Fitting a nanobody to a PqqD family protein

A patch of oily side chains surrounded by acids poses a double problem. A binder has to cover the nonpolar surface closely, yet avoid stripping water from charged groups without giving them new partners. Such a patch is the site here, formed by helices, strands and loops of a PqqD family protein from the Bacillus cereus group. The binder is a 113-residue nanobody. All structures and outcomes below are a structural model's predictions, plausible but untested by experiment.

The target sequence is: METKYIKNKDVIFTKIESEAVLLDGKGGTYFGLDDVGTFIWNKIEEEMNFNQILEQMLNEYQIEPDSVKQVRVEVTNFIEELERKSLVHRVENND

The starting nanobody is: QVQLQESGGGLVQPGGSLRLSCAASGTFSRLGKLGWYRQAPGKERELVASINLLGRTNYAESVEGRFTISRDNVKNTLYLQMNSLKPEDTAMYYCRDGPFGSWGQGTQVTVSS

A model of the two together, with the target as the first chain:
Amino acid sequence: METKYIKNKDVIFTKIESEAVLLDGKGGTYFGLDDVGTFIWNKIEEEMNFNQILEQMLNEYQIEPDSVKQVRVEVTNFIEELERKSLVHRVENND
Amino acid sequence: QVQLQESGGGLVQPGGSLRLSCAASGTFSRLGKLGWYRQAPGKERELVASINLLGRTNYAESVEGRFTISRDNVKNTLYLQMNSLKPEDTAMYYCRDGPFGSWGQGTQVTVSS
């Protein structure tokens, strides 16, 4: 099952060079993204599923094969944190 | 709001070492880079070291080769290993969780003979 995450509609994204700010329009809370987080957010906005996002990460950052498992963990943790902050929501990849 | 607790500062002689720790009351946000900053009396706060989501690090030129930033995601703690300390490293040191994170109380590092 390929998990997909969709940005919540009230989230405002502002890019500042390679980093970004997310504004939760409902709560008025700001969240900062570093360069890697901003890259991942852009792929979520492109509606990529998790495996597609990971593949983009591996190529963009030229991740060595023996680091792929750790990168998968970090990407997972980041996206789950976005979900905990109500910035994205999970959808089943069965439609 | 996450509460940050810096520790590990103190008085040390030139050439000495200290290891700073930053513990959060909750999980680091993991949305932005984690960083150590310092502020000497009469100066602006400056970035000392940062670490991003992929564990890639960046250092101020004045500390490169002497300081090492690291994090332990299990203990939810950020570290700064400071070697070959110089009098100009004397400052209050702060950790920060992302570009909008709150500042902690800081920990004083004093390098003096």

Residues are numbered sequentially along each chain, not by an antibody scheme. Each round edits the working design, the best so far, and is compared with it.

At the start, the binder's CDR1 loop places L31 against target F31, L33, F78, E81, L82 and K85. Binder R30 and K33 form salt bridges with target E74 and E19, while the backbones of binder L31 and G32 hydrogen-bond to those of target D34 and G32. CDR2 brings L53, L54 and R56 to the target's helices, and CDR3 rests P99 and F100 on its strands.

Round 1 tries L31I+R56K, and predicted binding is reduced. The model cannot place the variant reliably, so there are no new contacts to read. Isoleucine branches next to the backbone, which may disturb the CDR1 hydrogen bond to target D34. Lysine in CDR2 may not reproduce the arginine's hydrogen bond to the backbone of target Y61. Either edit could be responsible, and both are dropped.

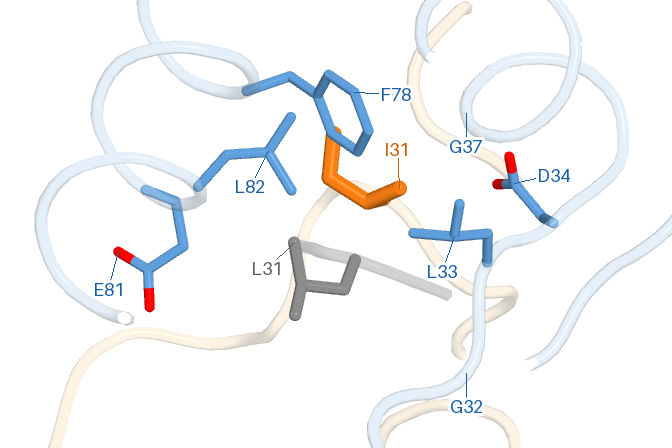
L31I overlaid on the earlier pose near target L33, D34, F78 and L82, with the old side chain gray, the new one orange and target residues blue. Only one of the repeated predictions is pictured each time, with dashes for its possible hydrogen bonds; the description keeps to bonds found in a majority of the models.

Round 2 makes L31F+K33P in CDR1, and predicted binding is improved. The new phenylalanine keeps all of the leucine's contacts and also reaches target L87. Proline gives up the salt bridge to target E19 but stays against D34. Elsewhere, binder N52 meets target D34 and binder F100 meets target Y30. A larger nonpolar surface and a stiffer loop could both help, though this round cannot separate them. Both edits enter the working design.

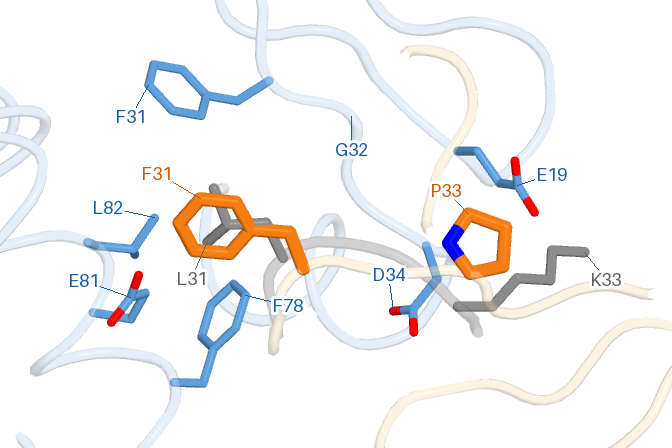
L31F+K33P with target E19, F31, D34, F78 and L82.

With L54W in round 3, predicted binding is sharply reduced. The CDR2 leucine lies among target V36, M57, Y61 and V71, and the tryptophan variant finds no dependable pose. Those neighbours are largely nonpolar, so the likely difficulty is fitting a broad, rigid double ring between them. Leucine stays.

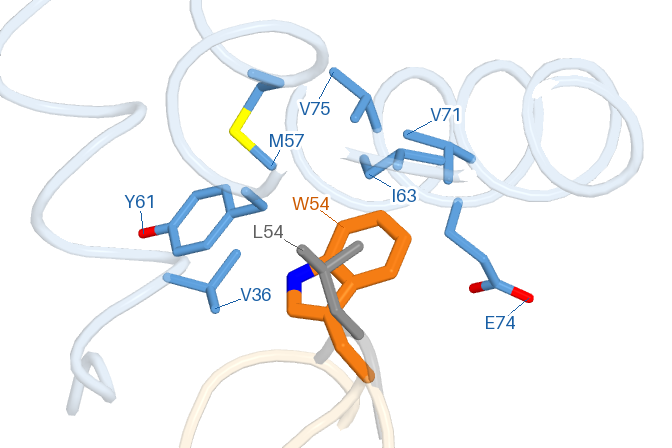
L54W with target V36, M57, Y61 and V71.

Round 4 tests F31W on the binder, and predicted binding is again greatly reduced. Phenylalanine touches seven target residues, including F78, L82 and L87, whereas the tryptophan variant cannot be positioned with any certainty. The extra bulk may push CDR1 away from its backbone bond with target D34. The edit is discarded.

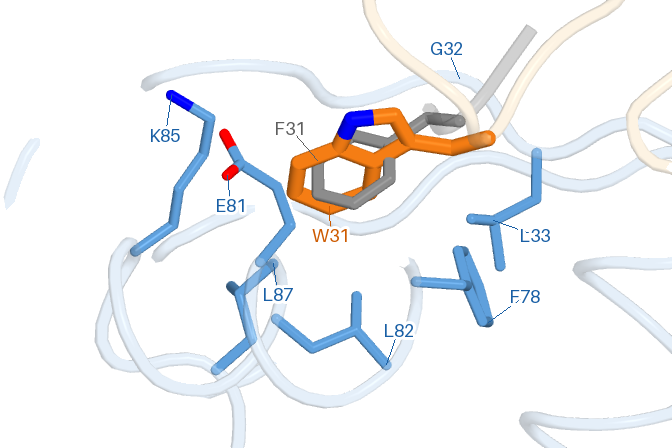
Binder F31W with target L33, F78, L82 and L87.

Round 5 brings F100W, which reduces predicted binding. Both the old and the new CDR3 rings lie against target V21, Y30, F31 and G32. The larger ring finds no additional partner, but the contacts do not explain why it fares worse. Phenylalanine is retained.

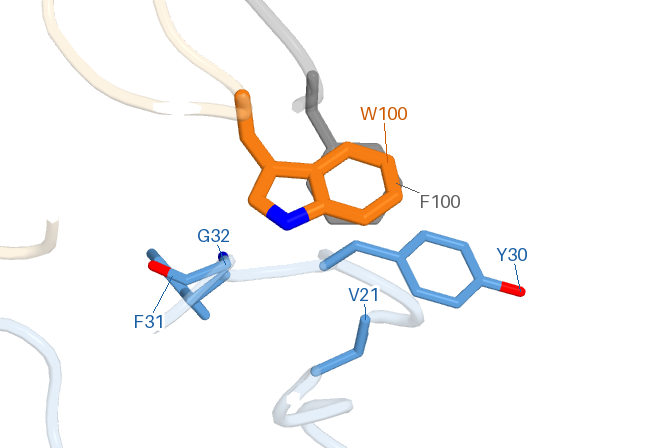
F100W with target V21, Y30, F31 and G32.

In round 6 the edit is L53I, and predicted binding is reduced. This CDR2 leucine touches target V36 and F78 while its backbone hydrogen-bonds to D34. With isoleucine, the pose becomes uncertain. The two side chains have the same atoms, so shape is the probable cause, with the branch now crowding a backbone that has a bond to make. The working design does not change.

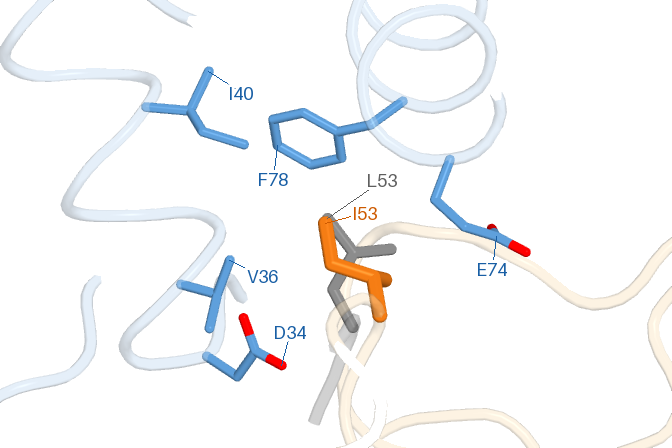
L53I with target D34, V36 and F78.

Round 7 combines F31V+L53Y, and predicted binding is heavily reduced. No trustworthy complex emerges. Valine removes most of the CDR1 side chain that covers target F78 and L82, while tyrosine brings a ring and a polar hydroxyl to the CDR2 position beside target V36. The loss cannot be assigned to either one, and neither is kept.

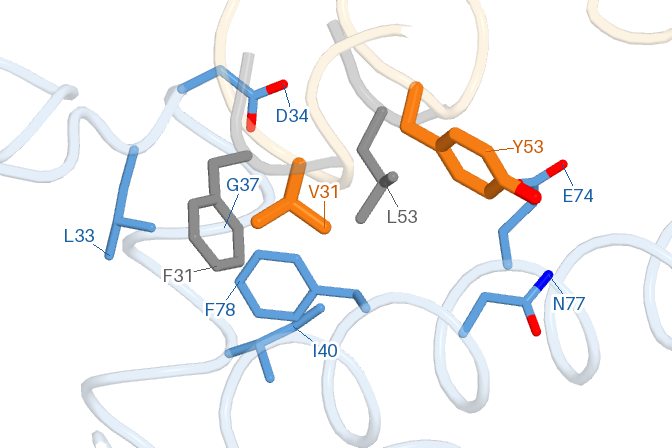
F31V+L53Y overlaid on the earlier pose, with target L33, D34, I40, E74 and F78.

After R56F+P99N in round 8, predicted binding is much reduced. Binder R56 rests against target Y61 and hydrogen-bonds to its backbone, a bond that a phenylalanine side chain cannot make. Binder P99 sits on target G32, and asparagine would make that part of CDR3 more polar and more flexible. These explanations remain guesses, since the variant has no reliable pose. Both edits are set aside.

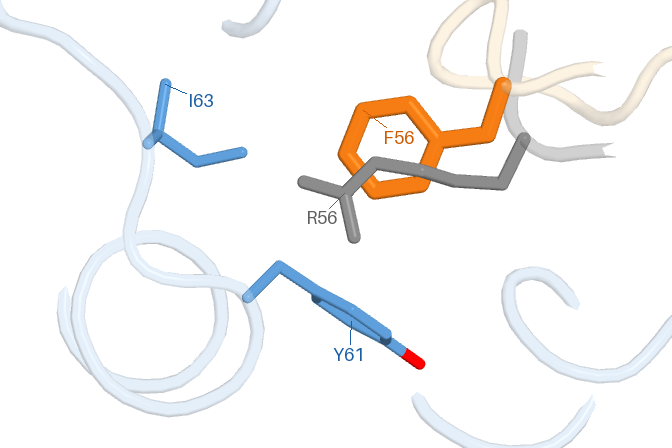
R56F with target Y61 and I63.

Round 9 introduces L53F, and predicted binding is improved. The backbone bond to target D34 survives, but the side chain leaves target V36 and F78 to lie against E74, as binder R30 now does too. Meanwhile binder F31 moves away from target F31, L33 and E81 and toward V36 and G37. In the resulting design it sits among target V36, G37, I40, M57, E74, V75 and F78.

The gain may therefore be indirect, with the CDR2 side chain vacating space between the helices that the CDR1 ring then fills. One edit can change what another residue does. L53F joins the working design.

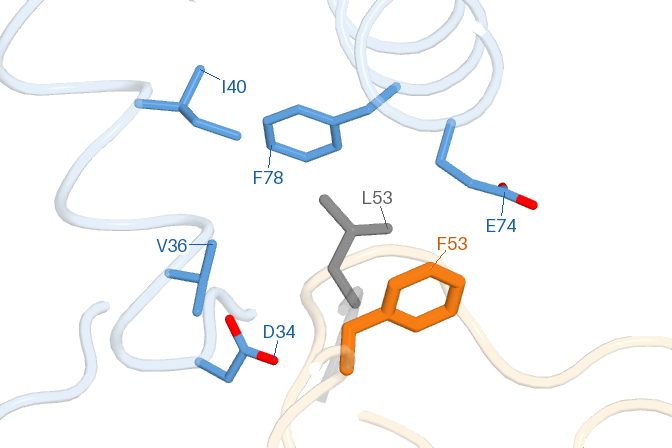
L53F with target D34, V36, I40, E74 and F78.

Round 10 tries F100S, and predicted binding is reduced. The CDR3 ring now covers target V21 and Y30, whereas serine only grazes Y30. Binder R30 also loses touch with target F78. There are gains, including a salt bridge from binder R96 to target E19 and contacts from binder R56 and P99, but they apparently do not repay the lost nonpolar cover. F100 remains.

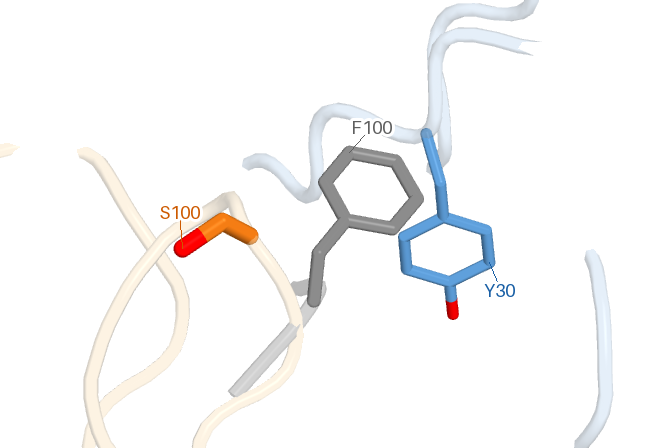
F100S with target Y30, the old binder overlaid on the new pose.

F53R, in round 11, leaves predicted binding strongly reduced. A positive charge might seem a natural match for target E74, which the phenylalanine touches, yet the model finds no settled arrangement. That acid already pairs with binder R30, so a second arginine may compete for it while removing a ring that helps organize the interface. The edit is rejected.

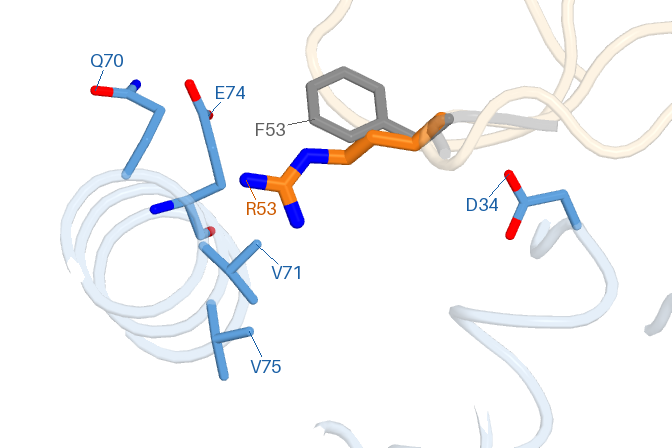
F53R overlaid on the earlier pose, with target D34, V71, E74 and V75.

Round 12 pairs F31T+G32K in the binder, and predicted binding is steeply reduced. Again the placement is too uncertain to yield contacts. Threonine is small and polar for the hollow lined by target V36, I40, M57 and V75. Binder G32 only brushes target G32, L33 and D34, but lysine may lack the room or backbone freedom to replace it. The two effects cannot be separated, and neither edit is carried forward.

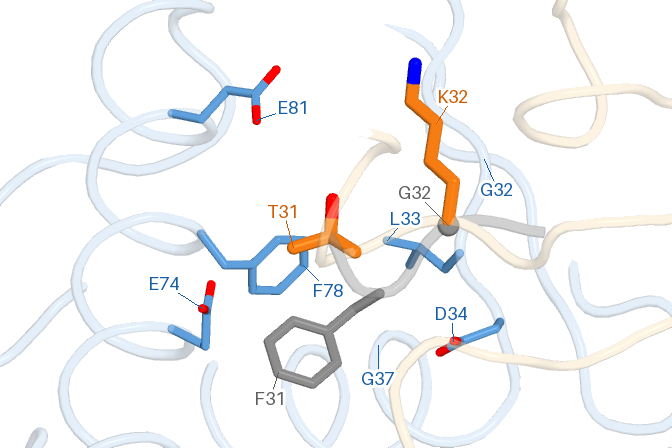
Binder F31T+G32K overlaid on the earlier pose, with target G32, L33, D34 and F78.

For F31L+N52G in round 13, predicted binding is reduced by a wide margin. The pose shifts, and the leucine lies against target F31, F78, E81 and L82, outside the hollow. In CDR2, N52 touches target D34, D35 and V36 and hydrogen-bonds to D35, while glycine keeps only a faint contact with D34. Binder R30 loses its salt bridge to target E74. New contacts from binder F53 to target V36 and I40, and a backbone bond between the two G32 residues, appear not to compensate. Both edits are dropped.

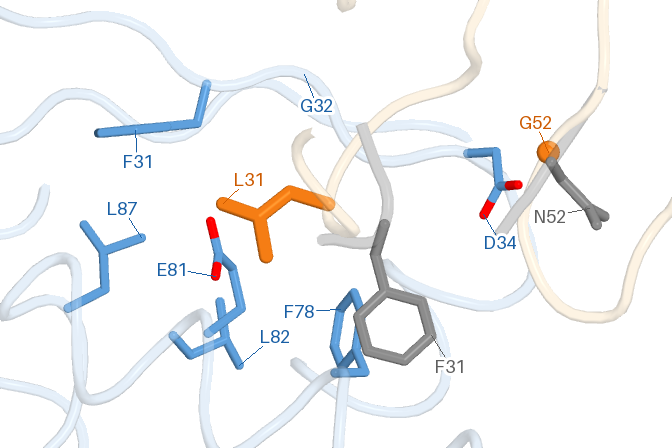
F31L+N52G with target F31, D34, F78, E81 and L82, the old binder overlaid on the new pose.

Round 14 makes F31L alone, and predicted binding is again greatly reduced. The pose shifts and the leucine finds the same four target residues, without the backbone bond to D34. Binder F53 moves onto target V36, while binder R30 and P33 lose close contacts with target E74 and E19 respectively. This edit is thus enough for a large loss even with N52 present. Alongside F53, position 31 seems to need a phenyl ring to fill the hollow, and the working design keeps it.

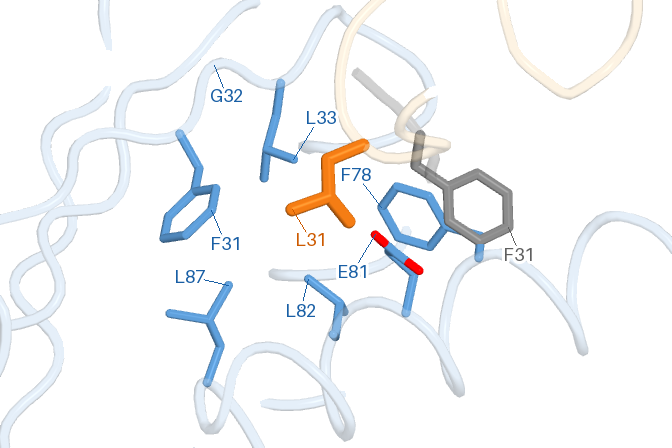
Binder F31L with target F31, F78, E81 and L82, the old binder overlaid on the new pose.

Round 15 tests P99R, and predicted binding is greatly improved. Proline simply rests on target G32. Arginine lies along target F31, hydrogen-bonds to the backbone of G32 and forms a salt bridge with E81. Its long stem and charged tip plausibly suit a spot where an aromatic ring, exposed backbone and an acid come together. Target E19 also gains a salt bridge from binder R96 and a hydrogen bond from framework Y37. Binder F100 lets go of target V21 and Y30, a loss these gains seem to outweigh. P99R is carried forward.

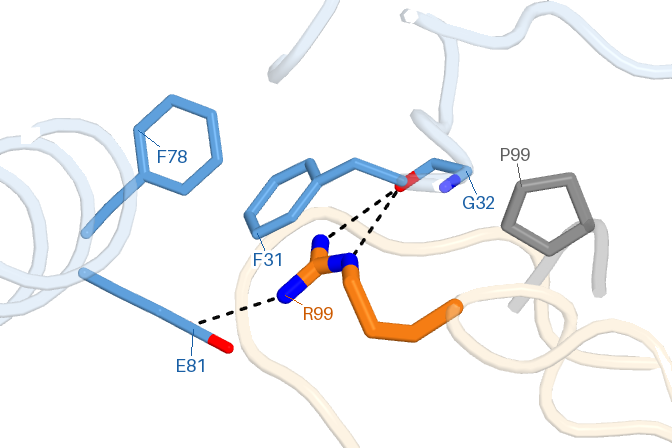
P99R with target F31, G32, F78 and E81, the old binder overlaid on the new pose.

Round 16 applies R56K+R99P, and predicted binding is sharply reduced. Lysine loses the hydrogen bond to target Y61 and finds no lasting partner. Proline returns to target G32 and touches V21, and binder F100 regains its strand contacts, but the bonds to target E81 and E19 disappear. Undoing the previous round probably explains much of the loss, while the lysine's share is unknown. Neither edit is kept.

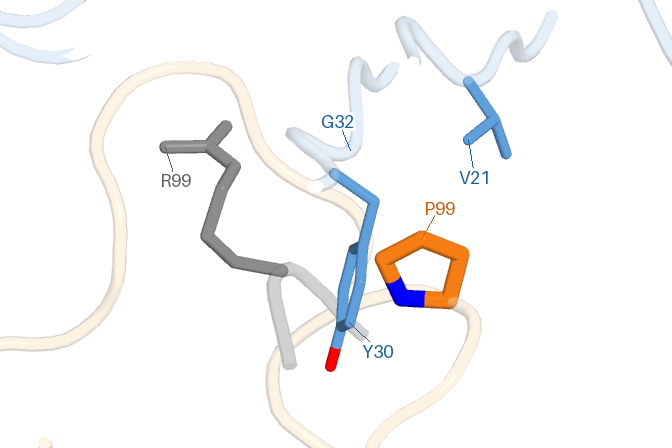
R99P with target V21, Y30 and G32, the old binder overlaid on the new pose.

The best design overall is the one from round 15, carrying L31F+K33P+L53F+P99R. Its predicted binding is greatly improved over the start, and its interface is modelled with confidence.

Its sequence is: QVQLQESGGGLVQPGGSLRLSCAASGTFSRFGPLGWYRQAPGKERELVASINFLGRTNYAESVEGRFTISRDNVKNTLYLQMNSLKPEDTAMYYCRDGRFGSWGQGTQVTVSS

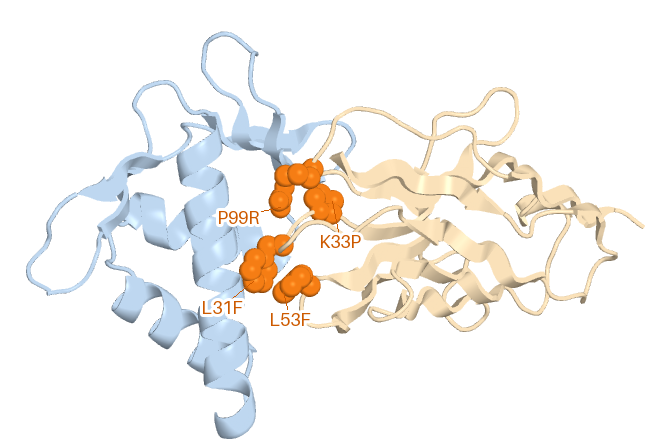
The final complex, with the target pale blue, the binder pale orange and side chains that differ from the start as orange spheres.

For this target, the predictions favor a closely fitted nonpolar centre with polar partners around it. Binder position 31 carries the centre, with phenylalanine between the target's helices. Phenylalanine at binder 53 appears to support that arrangement, and leucine at 54 covers target V36 and Y61. Both 31 and 53 also hydrogen-bond to target D34 through their backbones. Proline at binder 33 fits beside them, though its own contribution is never isolated.

At the rim, the predictions favor arginine at binder 99, reaching target E81 and the backbone of G32. Binder R30 pairs with target E74, R96 and Y37 with E19, N52 with D35, and R56 with the backbone of Y61. They disfavor tryptophan at binder 31, 54 or 100, a return to leucine at 31, isoleucine or arginine at 53, and, at least alongside P99, serine at 100. Added bulk or charge is expected to help only where the target offers both room and a partner for it.